Scientist: A leucine sits on a loop of our target, next to a histidine and among arginines and lysines. The target is a PH domain-containing protein from Phytophthora, and the design is a two-helix minibinder of 64 residues.

The target sequence is: MQTVVDGYLERRGRHLKSWRRRYFIFEDGMLLYKKNDNPAARVLHEDRVFDVLYWAGRPHGLCLKLRGDRVVYLTARSEEDAARWHDAIESYLVEQRCVEDLRRALCRGRLPSIRECSE

The starting binder is: GLSREERLDIIDDQMDITEMILNEISNEIEEMLREYNTEEGKELMRTFNRIAAEIDRIFSRLRQ

Predicted starting complex, target first:
């Protein structure tokens, strides 16, 4: 288990659109948030992240693509903090895509013709 | 007697709970529509969206 990035962000909800400050944790491909940084605080929500983009709708804005084509909008406290979140999530997702591509290639490589061609 | 900060914290807690409930309801309606795609389901989603928007307005006013 490895936390990739964490910190306070503001989040807009799907139905309730006021911006609310929460403590976010990105680890193992999941975005979780809690009310604050207290280790004992209960996780309020979690979802898998499939993409991360900068978003121009707010200063220091980010847009994360979640399961089912859902999107969440976040704002960071500074441009530096937005970059920290963006780069950490993007690097993780790129690494995971590379692992998945290799896994798929190995599955295709179980076909006899692939082994014979490589020789 | 609560400070503005304390009042907003309570309101934000209630918004988190309410958002979770609204998400569960909308997810159920969306699943029903994916399976059956009836006119009754579409009207239910429209009604739900109007109600959710009213709840959003109430919370927005409470946070002012």
């Amino acid at each position: 288990m490895q936390t990739v990035v964490d910190g306070y962000l503001e989040r807009r909800g799907r139905h309730l659109k006021s911006w609310r400050r929460r403590y976010f944790i990105f680890e193992d491909g999941m975005l979780l948030y809690k009310k604050n940084d207290n280790p004992a605080a209960r996780v309020l929500h979690e979802d898998r992240v499939f993409d991360v983009l900068y978003w121009a709708g707010r200063p220091h804005g980010l847009c994360l693509k979640l399961r089912g084509d859902r999107v969440v909008y976040l704002t960071a406290r500074s441009e530096e903090d937005a970059a920290r979140w963006h780069d950490a999530i993007e690097s993780y997702l790129v690494e995971q895509r590379c692992v998945e591509d290799l896994r798929r290639a190995l599955c295709r490589g179980r076909l006899p013709s692939i082994r014979e061609c490589s020789e | 007697g609560l400070s503005r900060e304390e009042r907003l914290d309570i309101i934000d807690d209630q918004m988190d709970i309410t958002e979770m409930i609204l998400n569960e309801i909308s997810n159920e309606i969306e699943e029903m529509l994916r399976e059956y795609n009836t006119e009754e389901g579409k009207e239910l989603m429209r009604t739900f969206n109007r109600i959710a928007a009213e709840i959003d307005r109430i919370f927005s006013r409470l946070r002012q």

Colleague: That is the target's Leu16. All the structures and outcomes we discuss come from computational prediction, not measurement. Each step mutates the parent sequence, meaning the best binder so far, and is compared with it.

Scientist: We begin in the binder's first helix, with histidine in place of Leu22 and proline in place of Asn23. Leu22 rests against target His15 and Leu16, and Asn23 hydrogen-bonds to that histidine. What happens?

Colleague: The pair ranks far worse, with no reliable bound arrangement. Proline probably disrupts the helix, though the two effects cannot be separated.

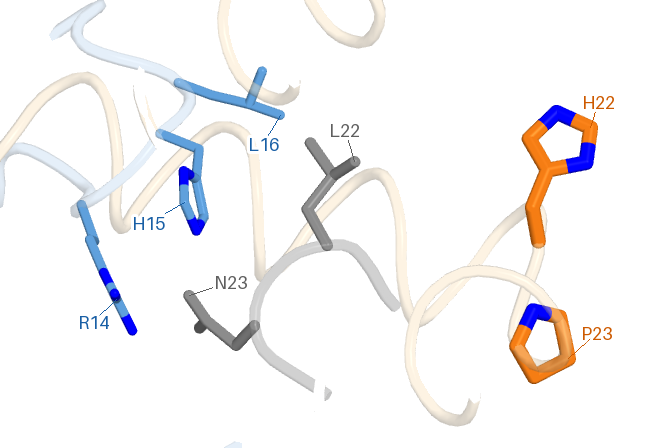
Histidine in place of Leu22 and proline in place of Asn23, overlaid on the parent's pose near target Arg14, His15 and Leu16, with old side chains gray, new ones orange and target residues blue. Here and below, any dashes link polar atoms that lie close in one sampled model; a bond that most other predictions lack is treated as absent in the text.

Scientist: What about isoleucine alone in place of Leu22, beside target His15 and Leu16?

Colleague: That ranks better and becomes the parent sequence. Ile22 keeps only the His15 contact, while binder Asp12 gains salt bridges to target Arg20 and Arg22. Some other loop contacts disappear, so the helix may settle in a way that favors charge pairing.

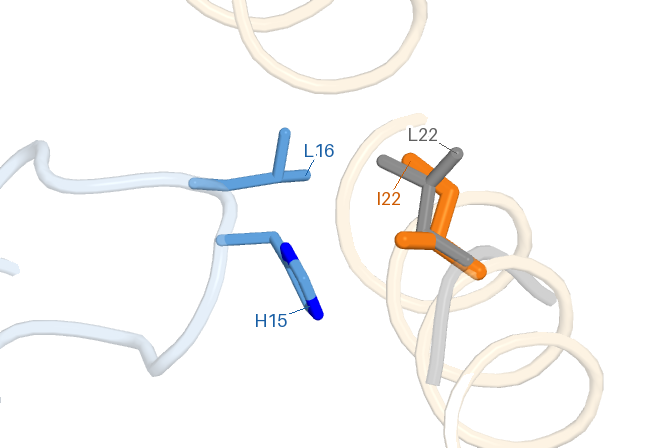
Isoleucine in place of Leu22, with target His15 and Leu16.

Scientist: Next come alanine in place of Glu19 and, in the second helix, serine in place of Phe59. Both old residues touch target Leu16, and Glu19 forms salt bridges with target Arg11 and Arg20.

Colleague: This ranks far worse, and the binder's placement is uncertain. Removing an acid and a hydrophobic ring plausibly costs both charge pairing and cover for the leucine.

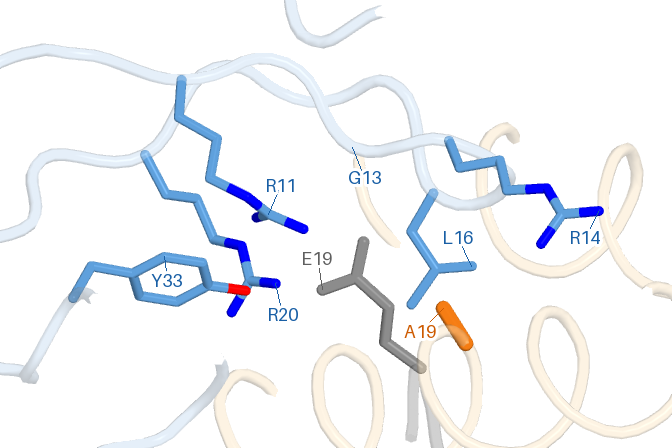
Alanine in place of Glu19, overlaid on the parent's pose near target Arg11, Leu16 and Arg20.

Scientist: And glutamate in place of Asp9, with leucine in place of Gln14? Early in the first helix, Asp9 pairs with target Lys35, while Gln14 has no lasting target contact.

Colleague: Together they rank better, and both carry forward. Glu9 only grazes Lys35, which now pairs with binder Asp12, and Leu14 makes no steady contact. Binder Ile22 reaches target Leu16, and binder Ser26 gains a hydrogen bond to target Arg14. Both new residues suit helices, which may help, but neither can be credited alone.

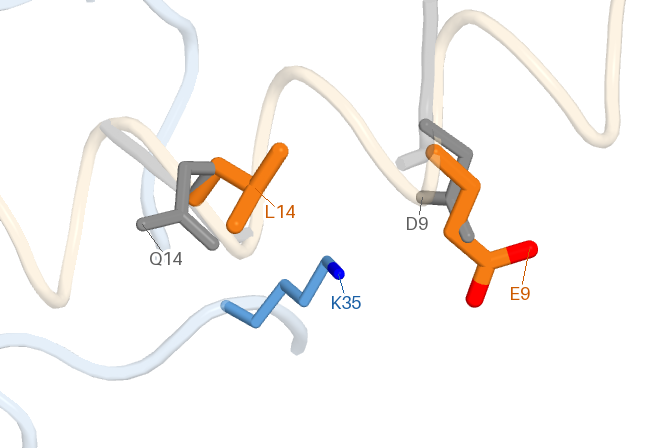
Glutamate in place of Asp9 and leucine in place of Gln14, with target Lys35.

Scientist: Now take serine in place of Asp12 and tyrosine in place of Phe48. Asp12 has salt bridges to target Arg20, Arg22 and Lys35, plus a backbone hydrogen bond with Arg20. Phe48, in the second helix, brushes target His15.

Colleague: The result ranks far worse and has no dependable pose. I suspect the lost charge, although the tyrosine could contribute.

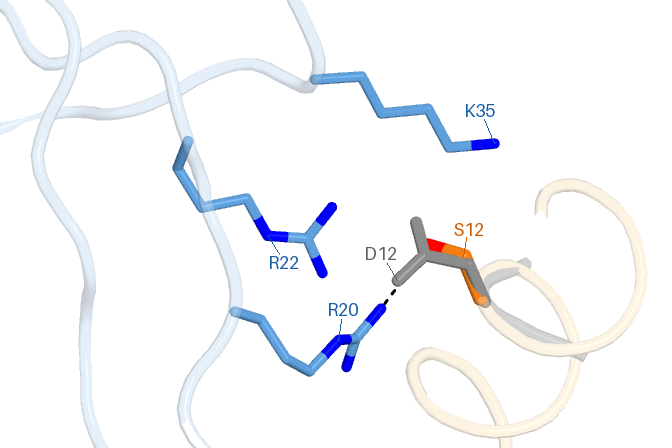
Serine in place of Asp12, with target Arg20, Arg22 and Lys35.

Scientist: Suppose we have leucine in place of Asp12, at that same basic cluster, and leucine in place of Asn23, which lightly touches target Arg14 and His15.

Colleague: It also ranks far worse, without a convincing complex. Leucine cannot pair with those positive charges, a likely cost, though the second mutation clouds the explanation.

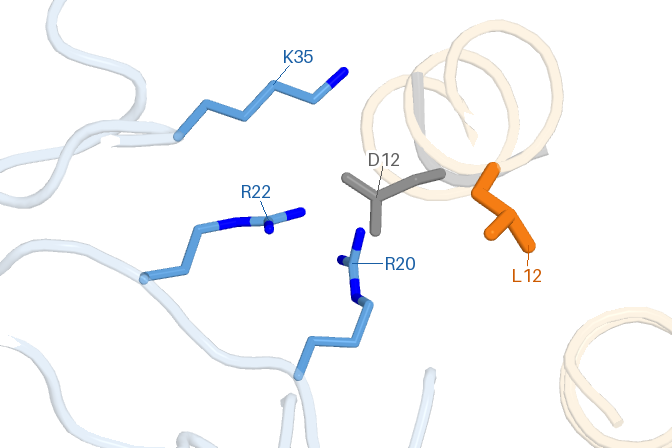
Leucine in place of Asp12, overlaid on the parent's pose near target Arg20, Arg22 and Lys35.

Scientist: How about tryptophan in place of Met15 and glutamine in place of Glu30? In the first helix, Met15 lies against target Leu16 and Arg20, and Glu30 pairs with target Arg14.

Colleague: That variant ranks far worse. Trp15 touches the same residues, and Gln30 makes a hydrogen bond where the salt bridge was. Despite added loop contacts, binder Asp16 and Glu19 lose their salt bridges to target Arg20. Perhaps the bulky ring disturbs that arginine, but the missing charge may matter too.

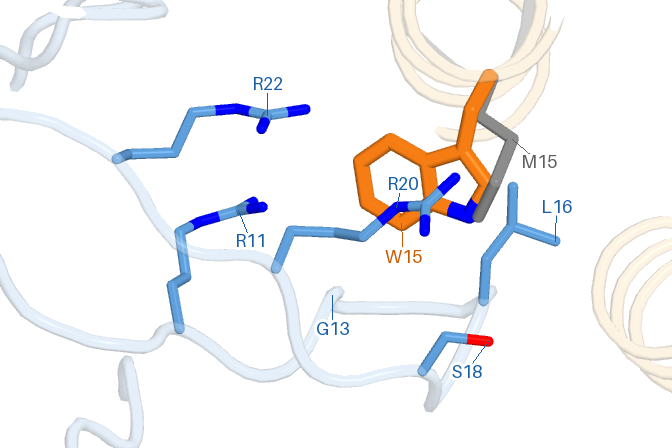
Tryptophan in place of Met15, with target residues including Leu16, Arg20 and Arg22.

Scientist: What does arginine in place of Glu30, the partner of target Arg14, do by itself?

Colleague: It ranks far worse. Arg30 puts a positive charge near Arg14, and binder Ser26 loses its hydrogen bonds to the loop. Repulsion where there was attraction is the likely cause.

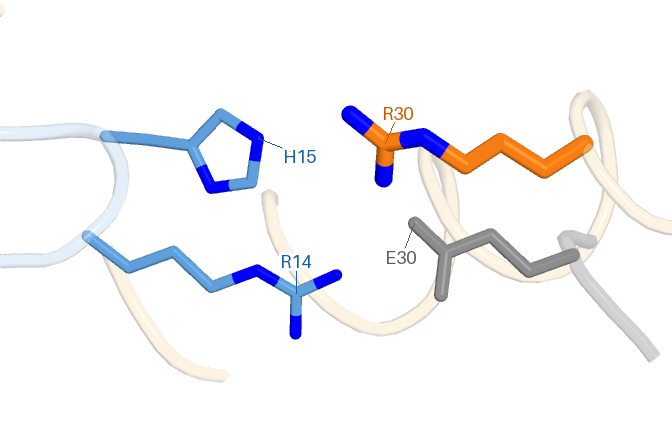
Arginine in place of Glu30, with target Arg14 and His15.

Scientist: Consider tryptophan in place of Asn23 and leucine in place of Phe59. Asn23 skims target Arg14 and His15, and Phe59 sits against target Leu16.

Colleague: These rank far worse. With no trustworthy pose, contacts cannot tell us why. Crowding at the loop and reduced cover for Leu16 are both possible.

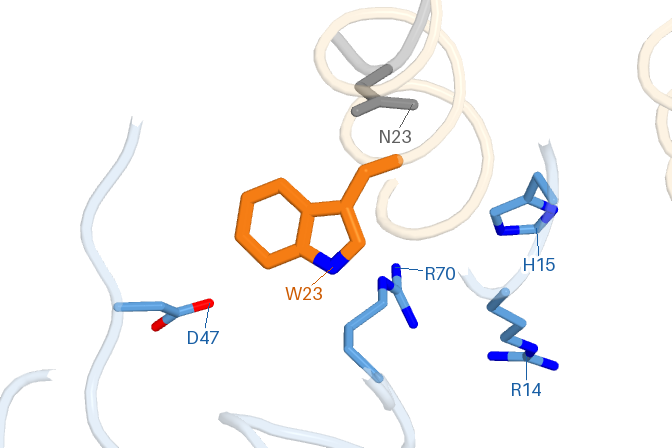
Tryptophan in place of Asn23, with target Arg14, His15, Asp47 and Arg70.

Scientist: And tyrosine in place of Ser26? This first-helix serine hydrogen-bonds to target Arg14 and His15 and nestles against the histidine.

Colleague: Tyrosine ranks far worse. It still touches His15, but both hydrogen bonds vanish, and binder Met15 loses contact with target Leu16. Its hydroxyl probably sits too far out to replace serine's.

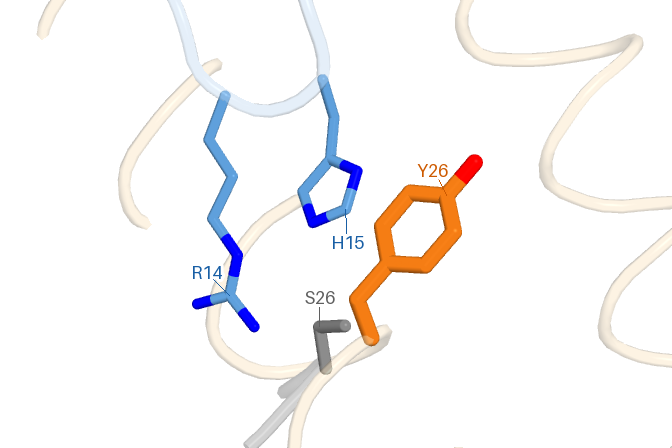
Tyrosine in place of Ser26, with target Arg14 and His15.

Scientist: Serine in place of Asp12 returns, now with leucine in place of Ile55. Asp12 pairs with the target's basic cluster, while Ile55, in the second helix, just reaches target Leu16.

Colleague: Again the design ranks far worse. Ser12 hydrogen-bonds to target Arg20 and keeps the backbone bond, but the salt bridges are gone. Leu55 remains marginal. Every replacement of Asp12 so far suggests that its charge matters, though each comes with another mutation.

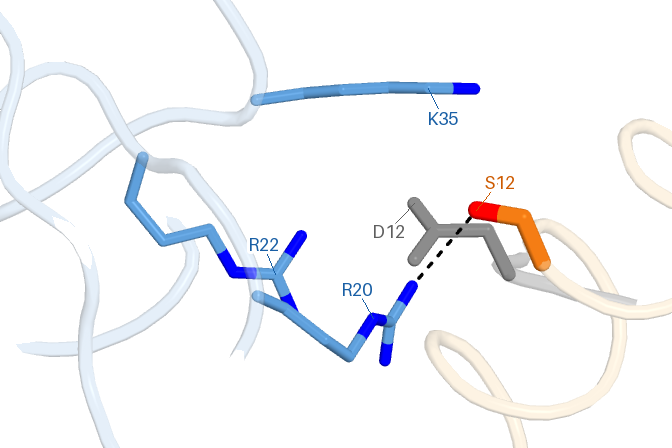
Serine in place of Asp12, with target Arg20, Arg22 and Lys35.

Scientist: What of glutamine in place of Ser26 and proline in place of Asn49? Ser26 bonds to target Arg14 and His15, and Asn49 has a glancing contact with that histidine.

Colleague: This step ranks worse. Gln26 keeps only the hydrogen bond to His15, Pro49 has no stable contact, and binder Glu19 loses its salt bridges. The longer side chain may shift the binder, or proline may distort the second helix.

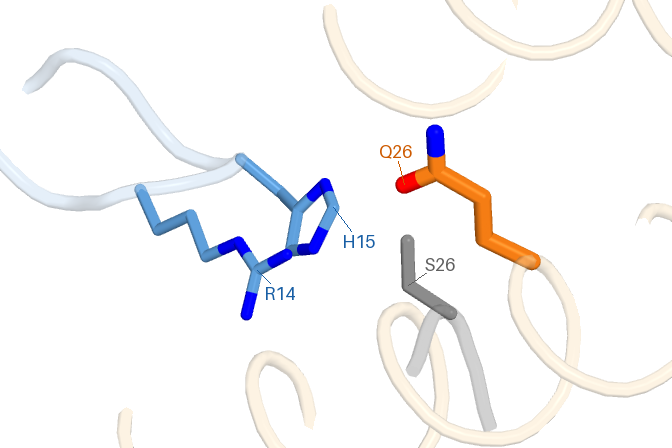
Glutamine in place of Ser26, with target Arg14 and His15.

Scientist: Then there is serine in place of Asp56. From the second helix, this aspartate touches target Leu16 and Lys17 and hydrogen-bonds to the lysine's backbone.

Colleague: On its own, that ranks far worse, leaving no well-defined pose. Serine is shorter and neutral, so it probably cannot hold the loop's backbone as the carboxylate does.

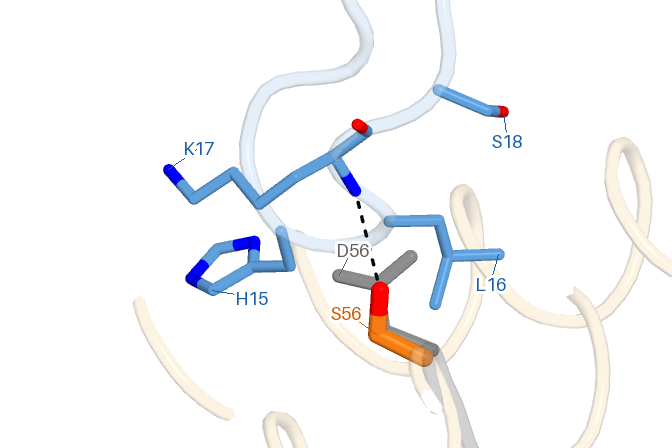
Serine in place of Asp56, with target His15, Leu16, Lys17 and Ser18.

Scientist: How does glutamate in place of Ser26 fare, given serine's hydrogen bonds to target Arg14 and His15?

Colleague: It ranks worse. Glu26 forms a salt bridge with Arg14 and keeps the His15 contacts, but binder Asp12 loses its salt bridges to target Arg20 and Arg22. Fitting a longer residue here seems to cost pairing farther along the helix.

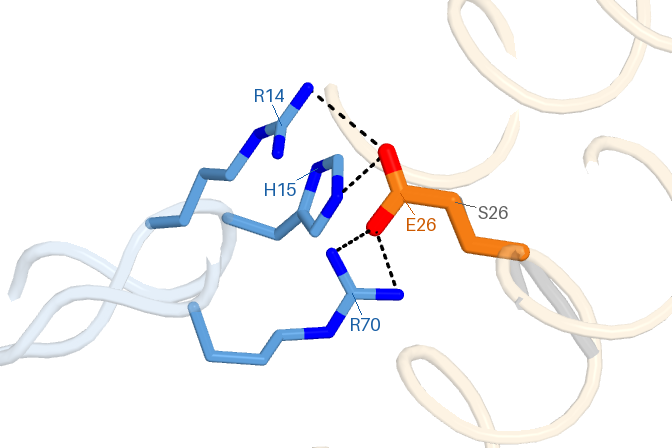
Glutamate in place of Ser26, with the parent binder overlaid on the new pose near target Arg14, His15 and Arg70.

Scientist: Take lysine in place of Met20 and aspartate in place of Asn27, both in the first helix. Met20 has no regular target contact, and Asn27 hydrogen-bonds to target Arg14.

Colleague: The combination ranks better, giving a new parent sequence. Asp27 forms salt bridges with target Arg14 and Arg70, while Lys20 stays off the interface. Binder Glu30 gives up Arg14, and binder Ile22 loses target Leu16. Adding charge without bulk is a plausible benefit, though the aspartate is not tested alone.

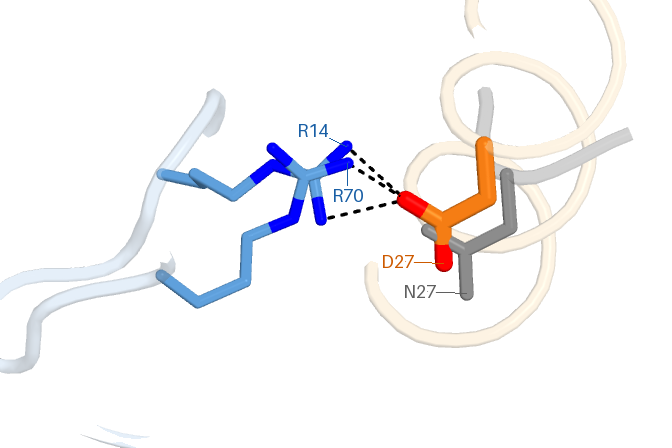
Aspartate in place of Asn27, with target Arg14 and Arg70.

Scientist: In this parent sequence, Ser26 still bonds to target Arg14 and His15. What happens with leucine in place of Ser26?

Colleague: Leucine ranks far worse, and the binder finds no reliable position. All the replacements here are larger than serine, suggesting a need for a small hydrogen-bonding residue.

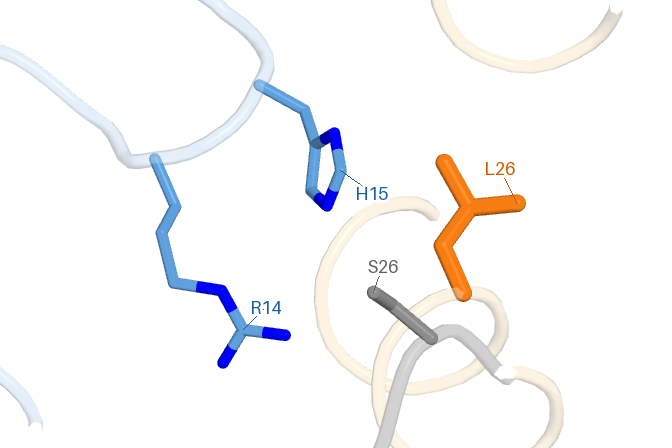
Leucine in place of Ser26, overlaid on the parent's pose near target Arg14 and His15.

Scientist: And glutamate in place of Arg61, late in the second helix, with no persistent target contact?

Colleague: It ranks about the same, so the parent sequence stays. Glu61 finds no steady partner either. Extra negative charge apparently does little away from the interface.

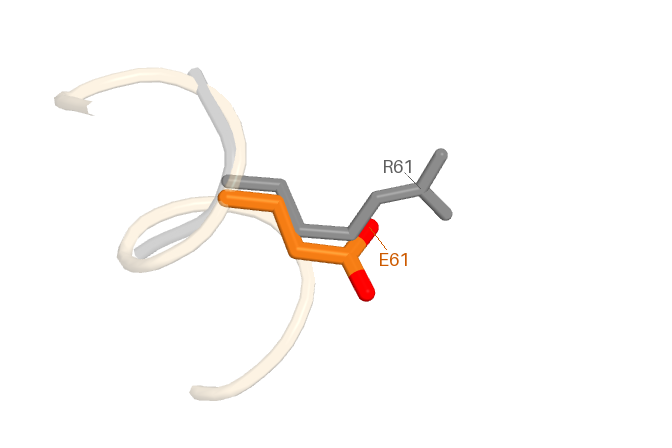
Glutamate in place of Arg61, with no target residue close enough to draw.

Scientist: What about proline in place of Glu30 and arginine in place of Ala52? Glu30 now pairs with target Arg70, and Ala52, in the second helix, lies against target His15.

Colleague: Those rank far worse, with no credible pose. Proline removes an acid and may bend the helix, while arginine may crowd an already positive loop. Either could be responsible.

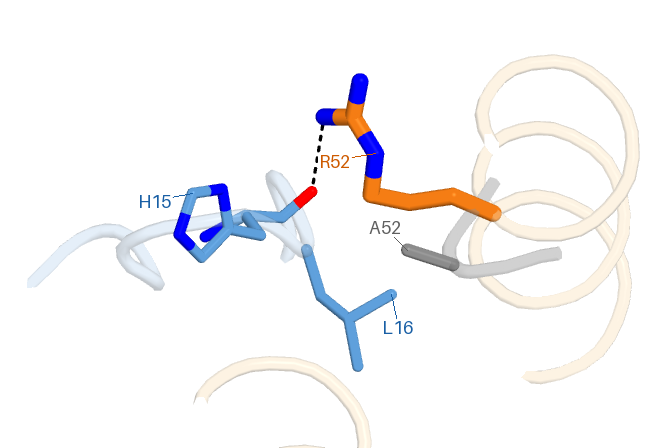
Arginine in place of Ala52, with target His15 and Leu16.

Scientist: Which design comes out best overall?

Colleague: The one carrying Glu9, Leu14, Lys20, Ile22 and Asp27. It ranks far better than the start, and its interface is predicted with confidence.

Its sequence is: GLSREERLEIIDDLMDITEKIINEISDEIEEMLREYNTEEGKELMRTFNRIAAEIDRIFSRLRQ

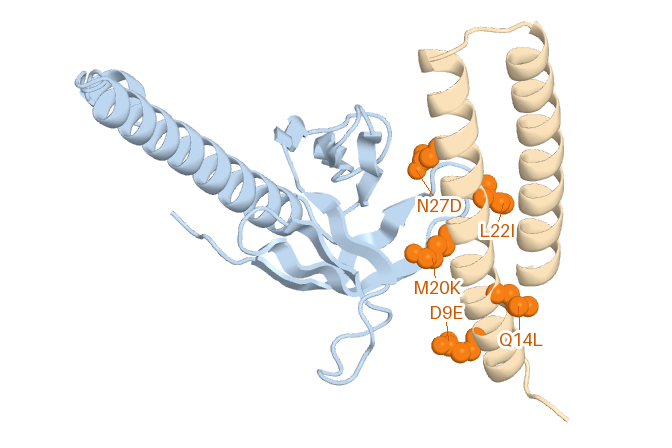
The whole final complex, with the target pale blue, the binder pale orange and side chains that differ from the start as orange spheres.

Scientist: So what does this target want from a binder?

Colleague: The predictions favor acids along the first helix. Binder Glu9, Asp12, Asp13, Asp16 and Glu19 face the target's cluster of Arg11, Arg20, Arg22 and Lys35, with Asp12 apparently central. Binder Asp27 and Glu30 meet the patch formed by target Arg14 and Arg70.

Around target His15 and Leu16, the favored binder has hydrophobic Met15, Ile22, Ala52 and Phe59, though the evidence there comes mostly from paired mutations. Single mutations support a small, polar Ser26 and an Asp56 that reaches the loop's backbone.

The predictions argue against neutralizing or reversing the acids at binder positions 12, 19, 30 and 56, enlarging Ser26, and probably adding prolines to the helices or bulk beside the loop. A new salt bridge may not help if making it disrupts the pairing around Asp12.